# A nanobody against a TadE/TadG family protein from Jannaschia

The target is a TadE/TadG family type IV pilus assembly protein from Jannaschia, and the sequence used may cover only one domain. Its binding site comprises a helix, the loop that follows it and a β-strand. All structures and effects on binding described here are inferred by computation, and none has been measured.

Target sequence: MKQFFSRWARDETGAMSVEYSIWMIAMTLMLMVSADTSVLLYKHAQLYDVSRDVARAVATGSLTEAETPALLGRFTSPGDYTLDVVNDGTYVTATVSVEFSDVLIFGRAFLTGRTMEGRVVMASEV

Starting nanobody: QVQLQESGGGLVQAGGSLRLSCAASGSISSDDTMGWYRQAPGKQREFVAISRGGNKIYAGSVKGRFTISRDNAKNTVYLQMNSLEPEDTAVYYCNVDRDDDVYWGQGTQVTVSA

In silico complex, binder last:
């Protein structure tokens, strides 16, 4: 009775533990991918919004190109950002970019050296 | 009042490197913006790089060649300029932007010869 009970408990616990462990690993990987996807989508929207604000400010003459970095104060996470503003007299193009490794939580190693950007073009009103 | 002292400018050959420093006296929070602007003769002052908190923002023309760093304990910002080109010749100004107040340094001349 003691040996049977111990064997039954160990066998069922062992089988459920191995299957449970595999399931937990799969769920953890799915959560990690989901988290990285969510931060990428959020950051992309943020880059687009800032690029739009920069392009609008320059296109309307509200700010000079040198004054536009102040608009990047919206970023809440550490990162190395690049701001590029081009005004050819007809169109203003604003591009704000960041490396994927500065955005991703779990998958940083997979996209080392690649950048995500938001780019907006507006007609110059000046 | 905040006072800014730039150093590290000079003459260098194309492809060379310089490191600019700017020490701020006075009360500077880590959340205040410190950075570098430059003005070439006959041109408007242009943005080079700024640092605020953990963020670094670069102009596209200098990304990958210039690196901004900041020592909050010393209230000092550095600009490491690598792979310098004659087009980088300008007076480099340190800037601190703190809420309602903007402070500028005297500027340091950087000249890149061909």
């Amino acid at each position: 009775m003691k040996q049977f009970f111990s064997r039954w408990a160990r066998d069922e616990t062992g089988a459920m533990s191995v299957e449970y462990s595999i399931w937990m690993i799969a769920m953890t990987l799915m959560l990690m991918v989901s988290a990285d996807t969510s931060v990428l989508l959020y950051k992309h929207a943020q880059l687009y919004d800032v690029s739009r604000d920069v392009a609008r400010a320059v296109a309307t003459g509200s700010l000079t190109e040198a004054e536009t970095p102040a608009l990047l104060g919206r970023f809440t996470s550490p990162g190395d950002y690049t701001l590029d503003v081009v005004n050819d007299g007809t169109y203003v193009t604003a591009t704000v970019s960041v490396e994927f490794s500065d955005v991703l939580i779990f998958g940083r190693a997979f996209l080392t050296g690649r950048t995500m950007e938001g780019r907006v073009v507006m007609a110059s009103e000046v | 009042q905040v006072q800014l002292q730039e150093s590290g400018g000079g003459l260098v050959q194309a492809g060379g490197s310089l490191r600019l420093s700017c020490a701020a006296s006075g009360s500077i929070s880590s959340d205040d913006t410190m950075g570098w602007y430059r003005q070439a003769p006959g041109k408007q002052r242009e943005f080079v790089a700024i640092s605020r908190g953990g963020n670094k923002i670069y102009a596209g023309s200098v990304k990958g060649r210039f690196t901004i760093s900041r020592d909050n304990a010393k209230n000092t910002v550095y600009l490491q300029m690598n792979s310098l080109e004659p087009e980088d010749t300008a007076v480099y100004y340190c800037n601190v932007d703190r809420d309602d107040d903007v402070y500028w340094g005297q500027g340091t001349q950087v000249t890149v010869s061909a």

Residues are numbered sequentially along each chain, without an antibody numbering scheme. On the target, the helix contributes Ala66, Pro69, Leu72 and Gly73, the loop runs from Phe75 to Pro78, and the strand from Gly79 to Asp84.

The starting binder approaches mainly through CDR2. Its Lys56 and Tyr58, with framework Gly60, pair backbone to backbone with target Gly79, Tyr81 and Leu83. Binder Phe47 and Ile57 rest against target Pro69 and Leu72, respectively. All mutations are in the binder, and each design is built from and compared with the best design so far.

## CDR2 along the target strand

Design 1 combines G54R, K56L, I57Y and Y58Q in CDR2 and is predicted to be harmful. Backbone pairing at binder positions 56 and 58 survives, Arg54 lies against target Pro78, and Tyr57 adds a hydrogen bond to the backbone of target Leu72. Gln58 exchanges contact with target Asp80 for Thr82. These contacts do not single out a cause, and the starting design is retained.

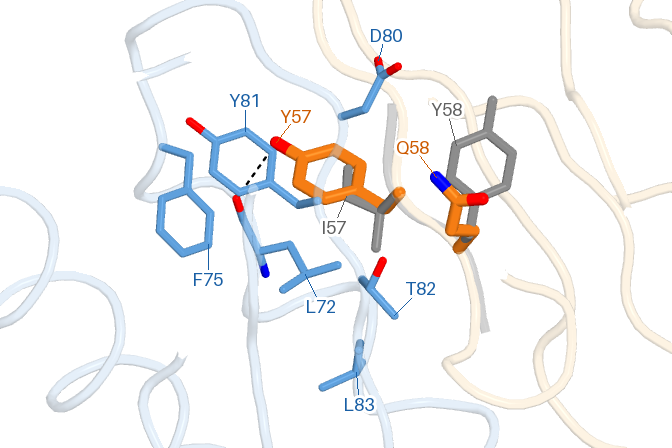
Y58Q and I57Y near target Leu72, Asp80, Tyr81 and Thr82, with old side chains in gray, new ones in orange and target residues in blue. In every panel, a dashed line is a polar contact in that particular model; only those that persist from model to model count as bonds in the text.

Design 2, K56R alone, is predicted to be helpful. Like lysine, arginine pairs through its backbone with target Gly79 and Tyr81, but it also forms a salt bridge with target Asp80. Its longer, branched charged end may reach the carboxylate more readily. Elsewhere, binder Tyr37 gains a hydrogen bond to the backbone of target Ala66. This becomes the best design so far.

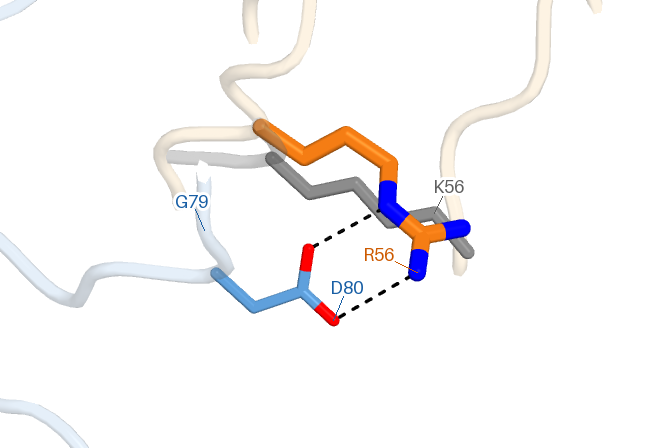
K56R beside target Gly79 and Asp80.

Design 3 introduces G54L, N55Q, R56N and I57V, a set predicted to be harmless. Binder Asn56 replaces the salt bridge to target Asp80 with a hydrogen bond, and Leu54 adds contact with target Pro78. Gln55 bonds to the target backbone at Phe75 and Ser77 instead of Thr76 and Gly79. Gains and losses may cancel, and the set is not adopted.

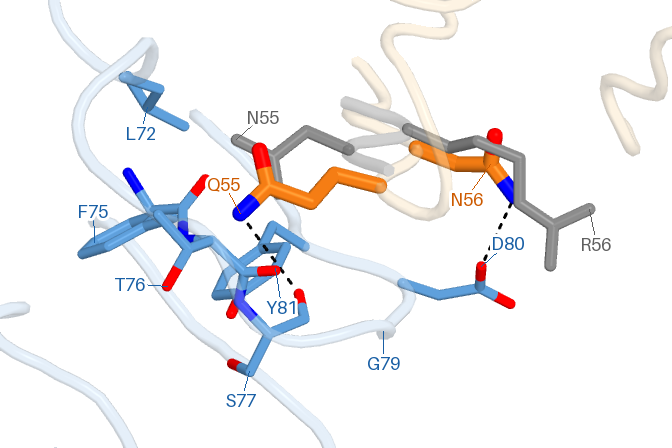
N55Q and R56N with target Phe75, Thr76, Ser77 and Asp80.

In design 4, R56S is predicted to be harmful. Serine preserves the backbone pairing and still touches target Asp80, but it is short and neutral, and the salt bridge disappears. That loss plausibly matters in this version of the binder, though it need not in every context. Arg56 stays.

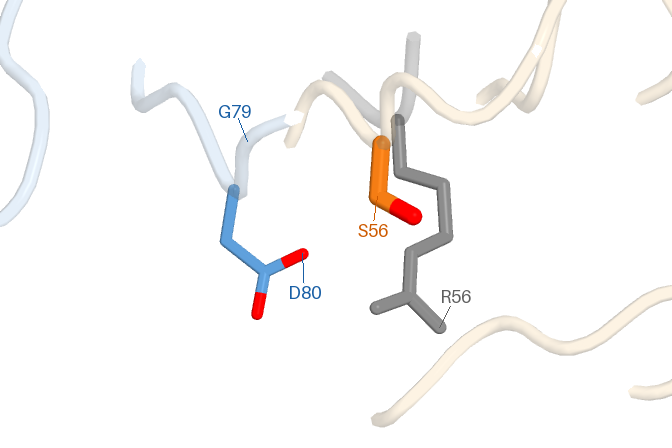
R56S next to target Gly79 and Asp80.

## The helix and the adjoining strand

For design 5, the CDR2 mutation R52Y is predicted to be harmful. Binder Arg52 donates a hydrogen bond to the backbone of target Gly73, near the end of the helix, whereas tyrosine merely rests against that residue. A flexible, positively charged side chain may suit the backbone carbonyls there better than a rigid ring. The mutation is discarded.

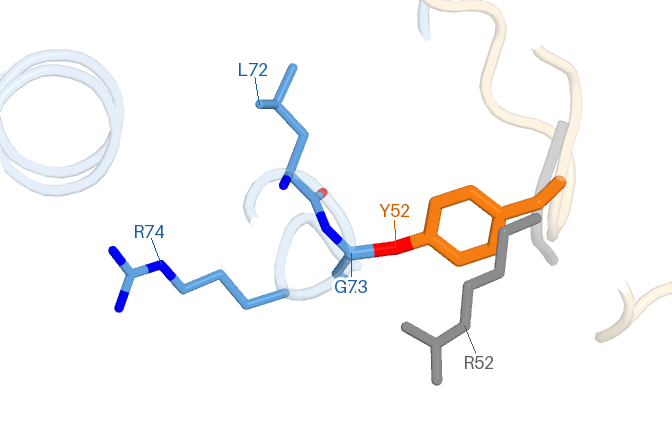
R52Y near target Leu72, Gly73 and Arg74.

Design 6 carries G54M, I57V, Y58L and the CDR3 mutation D97V, and is predicted to be strongly harmful. Binder Met54 touches target Pro78 but loses the backbone bond to Gly79, and binder Arg56 no longer lies as closely against target Asp80. Leu58 keeps its backbone pairing, while position 97 has no persistent target contact before or after. These modest changes hardly explain so large a drop, and the set is dropped.

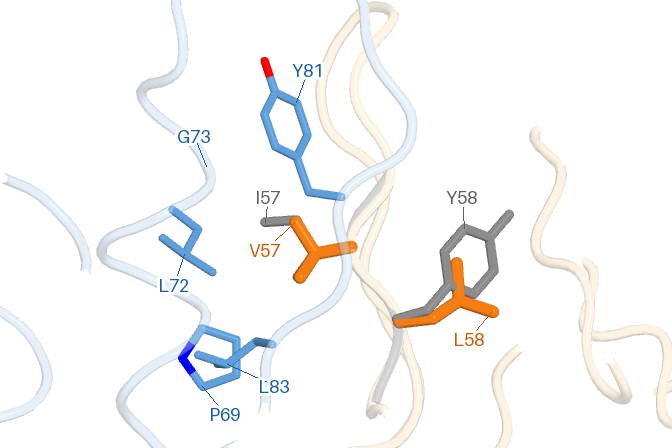
I57V and Y58L with target Leu72, Tyr81 and Leu83.

Design 7 isolates I57V, which is predicted to be harmless. Valine is a methylene group smaller than isoleucine but still makes hydrophobic contact with target Leu72. It is therefore unlikely to account by itself for the decline in design 6. With nothing gained, Ile57 remains.

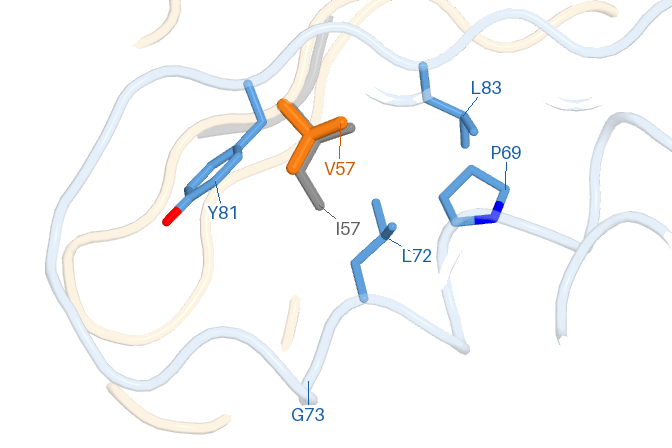
I57V beside target Pro69, Leu72 and Tyr81.

Y58F, in design 8, is also predicted to be harmless. Phenylalanine keeps the backbone hydrogen bonds to target Tyr81 and Leu83, which suggests that the tyrosine hydroxyl contributes little. Design 2 continues as the best design so far.

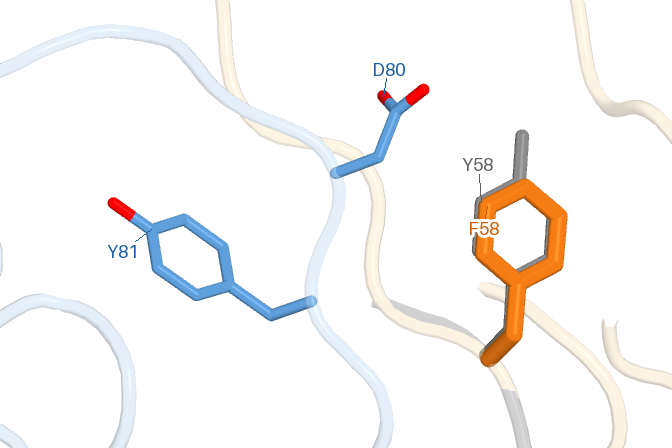
Y58F alongside target Asp80 and Tyr81.

Design 9 combines G53S, G54T, I57L and, in CDR3, V102S, with an effect predicted to be neutral. The binder shifts on the target. Its Leu57 reaches beyond target Leu72 to Tyr81, Thr82 and Leu83, and its Arg45 forms a salt bridge with target Glu65. In exchange, binder Tyr37 and Phe47 leave target Ala66 and Pro69, and position 54 loses its backbone bond to target Gly79. Neither new serine makes lasting contact, and the set is not kept.

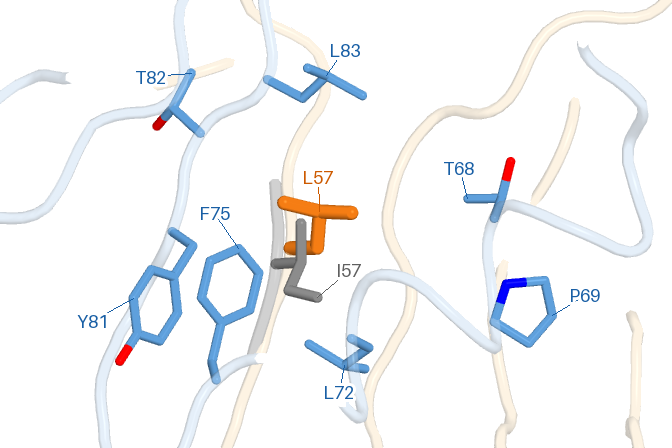
I57L among target Leu72, Tyr81, Thr82 and Leu83.

## The target loop and the Asp80 region

Design 10 brings together G53S, G54T, N55I and A59N in CDR2 and is predicted to be helpful. Binder Ile55 gives up the hydrogen bonds of asparagine to target Thr76 and Gly79 and nestles against Phe75, Thr76 and Tyr81. Thr54 adds contact with target Pro78 while keeping the backbone bond to Gly79. Ser53 has no stable contact, and Asn59 only grazes the target.

Better nonpolar coverage of the loop is a plausible explanation, but no single mutation can be credited. The gain comes even though binder Glu46 approaches the like-charged target Glu65 and binder Tyr37 loses its hydrogen bond to target Ala66. All four mutations are carried forward.

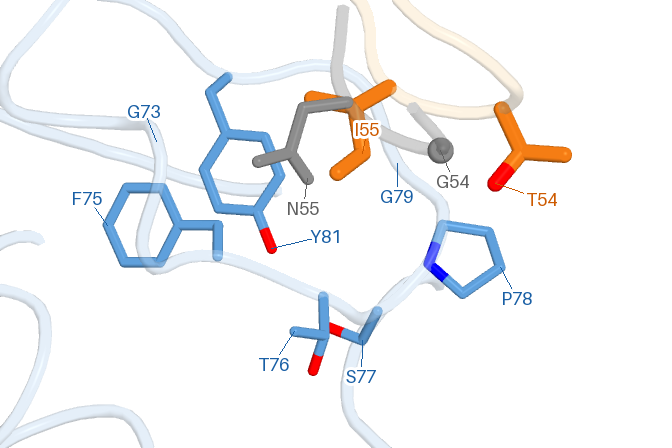
N55I and G54T with target Phe75, Thr76, Pro78 and Tyr81.

Design 11 applies Y58F to this new background, where it is predicted to be harmless. Either ring lies against target Asp80, and the backbone pairing is unchanged. Binder Glu46 is no longer close to target Glu65, but this brings no evident benefit, so Tyr58 is retained.

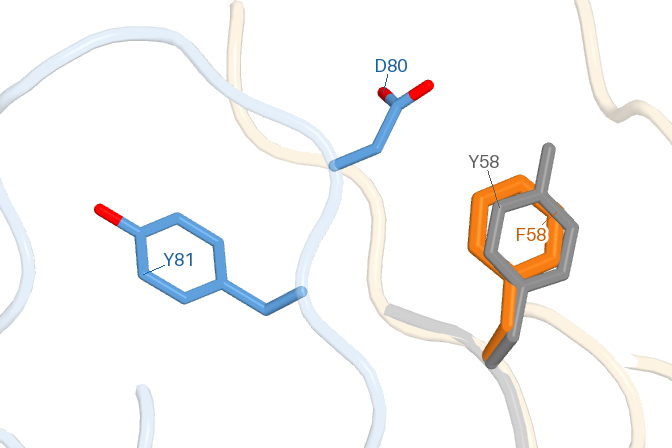
Y58F near target Asp80 and Tyr81.

In design 12, R56M is predicted to be harmless. Methionine keeps the backbone bonds and contact with target Asp80 but cannot form a salt bridge. The charge pair thus appears dispensable here, perhaps because the altered loop contacts now help hold CDR2 in place. Design 10 remains the best design so far.

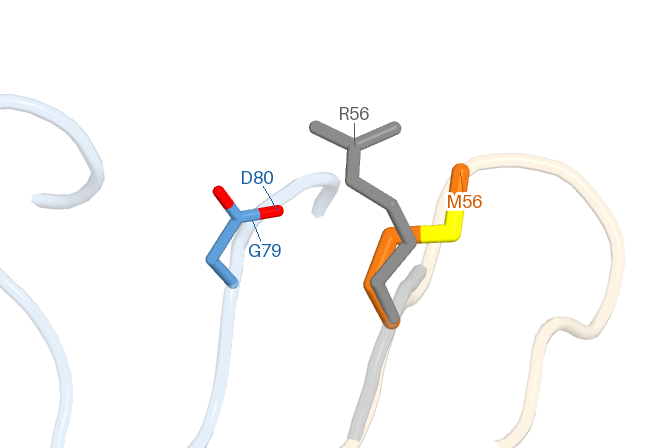
R56M beside target Gly79 and Asp80.

## CDR2 across the helix, loop and strand

Design 13 makes the single mutation I50N, at the start of CDR2, and is predicted to be helpful. Isoleucine sits against target Pro69, whereas asparagine only brushes it. Meanwhile binder Tyr37 regains its hydrogen bond to target Ala66, Arg52 settles against target Gly73, and Ile55 extends to target Ser77. Binder Glu46 is no longer near target Glu65, and Phe47 loses contact with target Leu83. The benefit is probably indirect, with a less bulky side chain letting its neighbours seat better. Asn50 joins the best design so far.

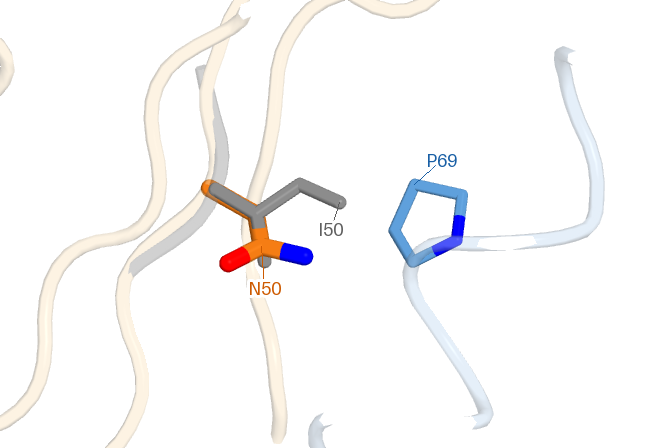
I50N next to target Pro69.

R52Y returns in design 14 and is again predicted to be harmful. This time tyrosine retains hydrogen bonds to the backbone of target Gly73 and Phe75, while its close contact moves from Gly73 to Arg74. Lost hydrogen bonds therefore cannot be the whole explanation at this position. Arginine's charge or shape may matter, and it is kept.

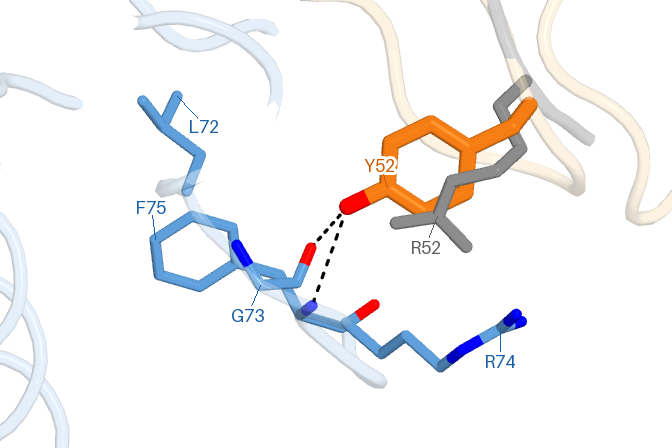
R52Y with target Gly73, Arg74 and Phe75.

Design 15, Y58F once more, is predicted to be harmless. Contact with target Asp80 and pairing with Tyr81 and Leu83 all persist. The hydroxyl seems unnecessary in each background examined, but removing it offers no advantage, and the mutation is not adopted.

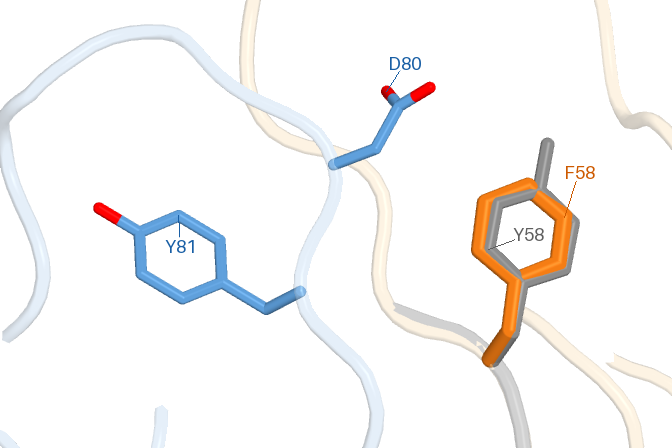
Y58F against target Asp80 and Tyr81.

With R56G, design 16 removes a side chain entirely, a change predicted to be harmless. The salt bridge and side-chain contact with target Asp80 vanish, while the backbone bonds to target Gly79 and Tyr81 hold. Side-chain length thus cannot by itself explain the earlier penalty for serine, and the value of Arg56 seems to depend on the surrounding sequence. Design 13 remains the best design so far.

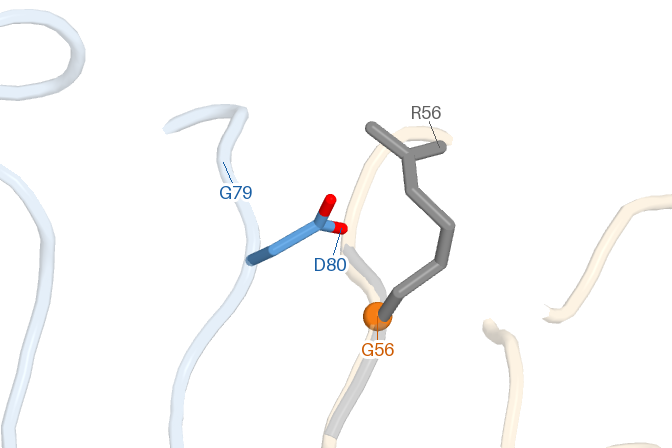
R56G near target Gly79 and Asp80.

In design 17, R52L is predicted to be harmful. Leucine still touches target Gly73, but its side chain cannot donate hydrogen bonds, and those to target Gly73 and Phe75 are lost. Binder Thr54 also loses its backbone bond to target Gly79, and Ile55 withdraws from target Thr76 and Ser77. Arg52, which is retained, may therefore help position the neighbouring CDR2 residues.

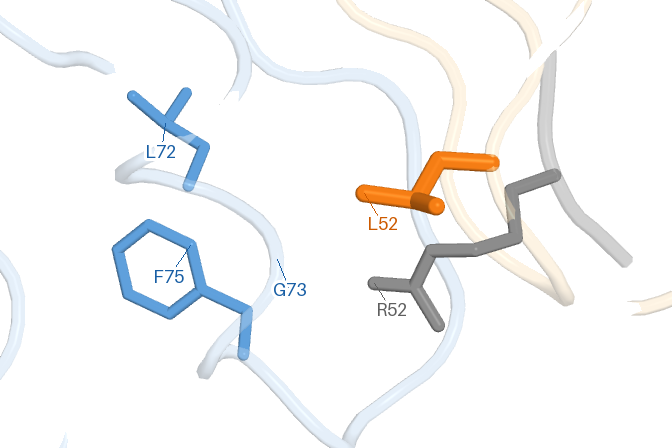
R52L beside target Leu72, Gly73 and Phe75.

Design 18 introduces I57F, which is predicted to be harmless. The larger ring reaches target Phe75 and Tyr81 as well as Leu72, but binder Ile55 loses contact with that same Phe75. Binder Arg52 moves a hydrogen bond from target Gly73 to Leu72, and Tyr37 loses its bond to target Ala66. Contacts appear to be redistributed without net gain, so Ile57 stays.

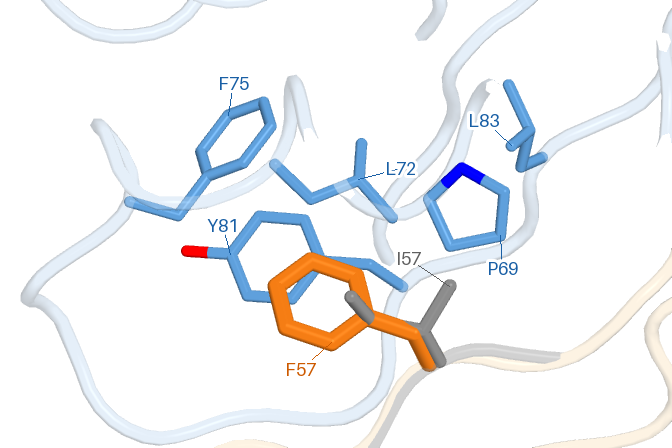
I57F among target Leu72, Phe75 and Tyr81.

## The whole interface

The best design overall is design 13, which carries I50N, G53S, G54T, N55I, K56R and A59N. It is predicted to be a large improvement on the starting nanobody, and its interface is modelled with confidence.

Final nanobody: QVQLQESGGGLVQAGGSLRLSCAASGSISSDDTMGWYRQAPGKQREFVANSRSTIRIYNGSVKGRFTISRDNAKNTVYLQMNSLEPEDTAVYYCNVDRDDDVYWGQGTQVTVSA

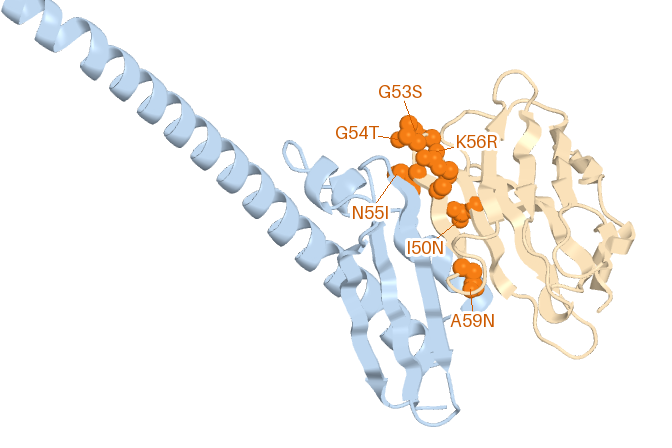
The final complex, with the target in pale blue, the binder in pale orange and side chains that differ from the start as orange spheres.

The predictions favor a binder whose backbone pairs with the target strand through positions 54, 56, 58 and 60. Along this stretch, position 58 accepts tyrosine or phenylalanine, while glutamine and leucine appear only in combinations predicted to be harmful. Arginine at 56, opposite target Asp80, is a sound choice, although methionine and glycine are tolerated in the later designs.

At the target loop, the favored arrangement places binder Thr54 against Pro78 and hydrophobic Ile55 against Phe75 and Tyr81, with the caveat that these arrive together with Ser53 and Asn59. At the helix, the predictions favor binder Arg52 reaching the backbone of target Gly73 and Phe75, a hydrophobic residue at 57 against target Leu72, and asparagine over isoleucine at 50. Framework Tyr37, Phe47 and Lys63 complete the interface at target Ala66, Pro69 and Thr82.

The clearest substitutions to avoid are tyrosine and leucine at position 52. Serine at 56 is also disfavored in the one background examined, and extra bulk at 57 brings no predicted gain.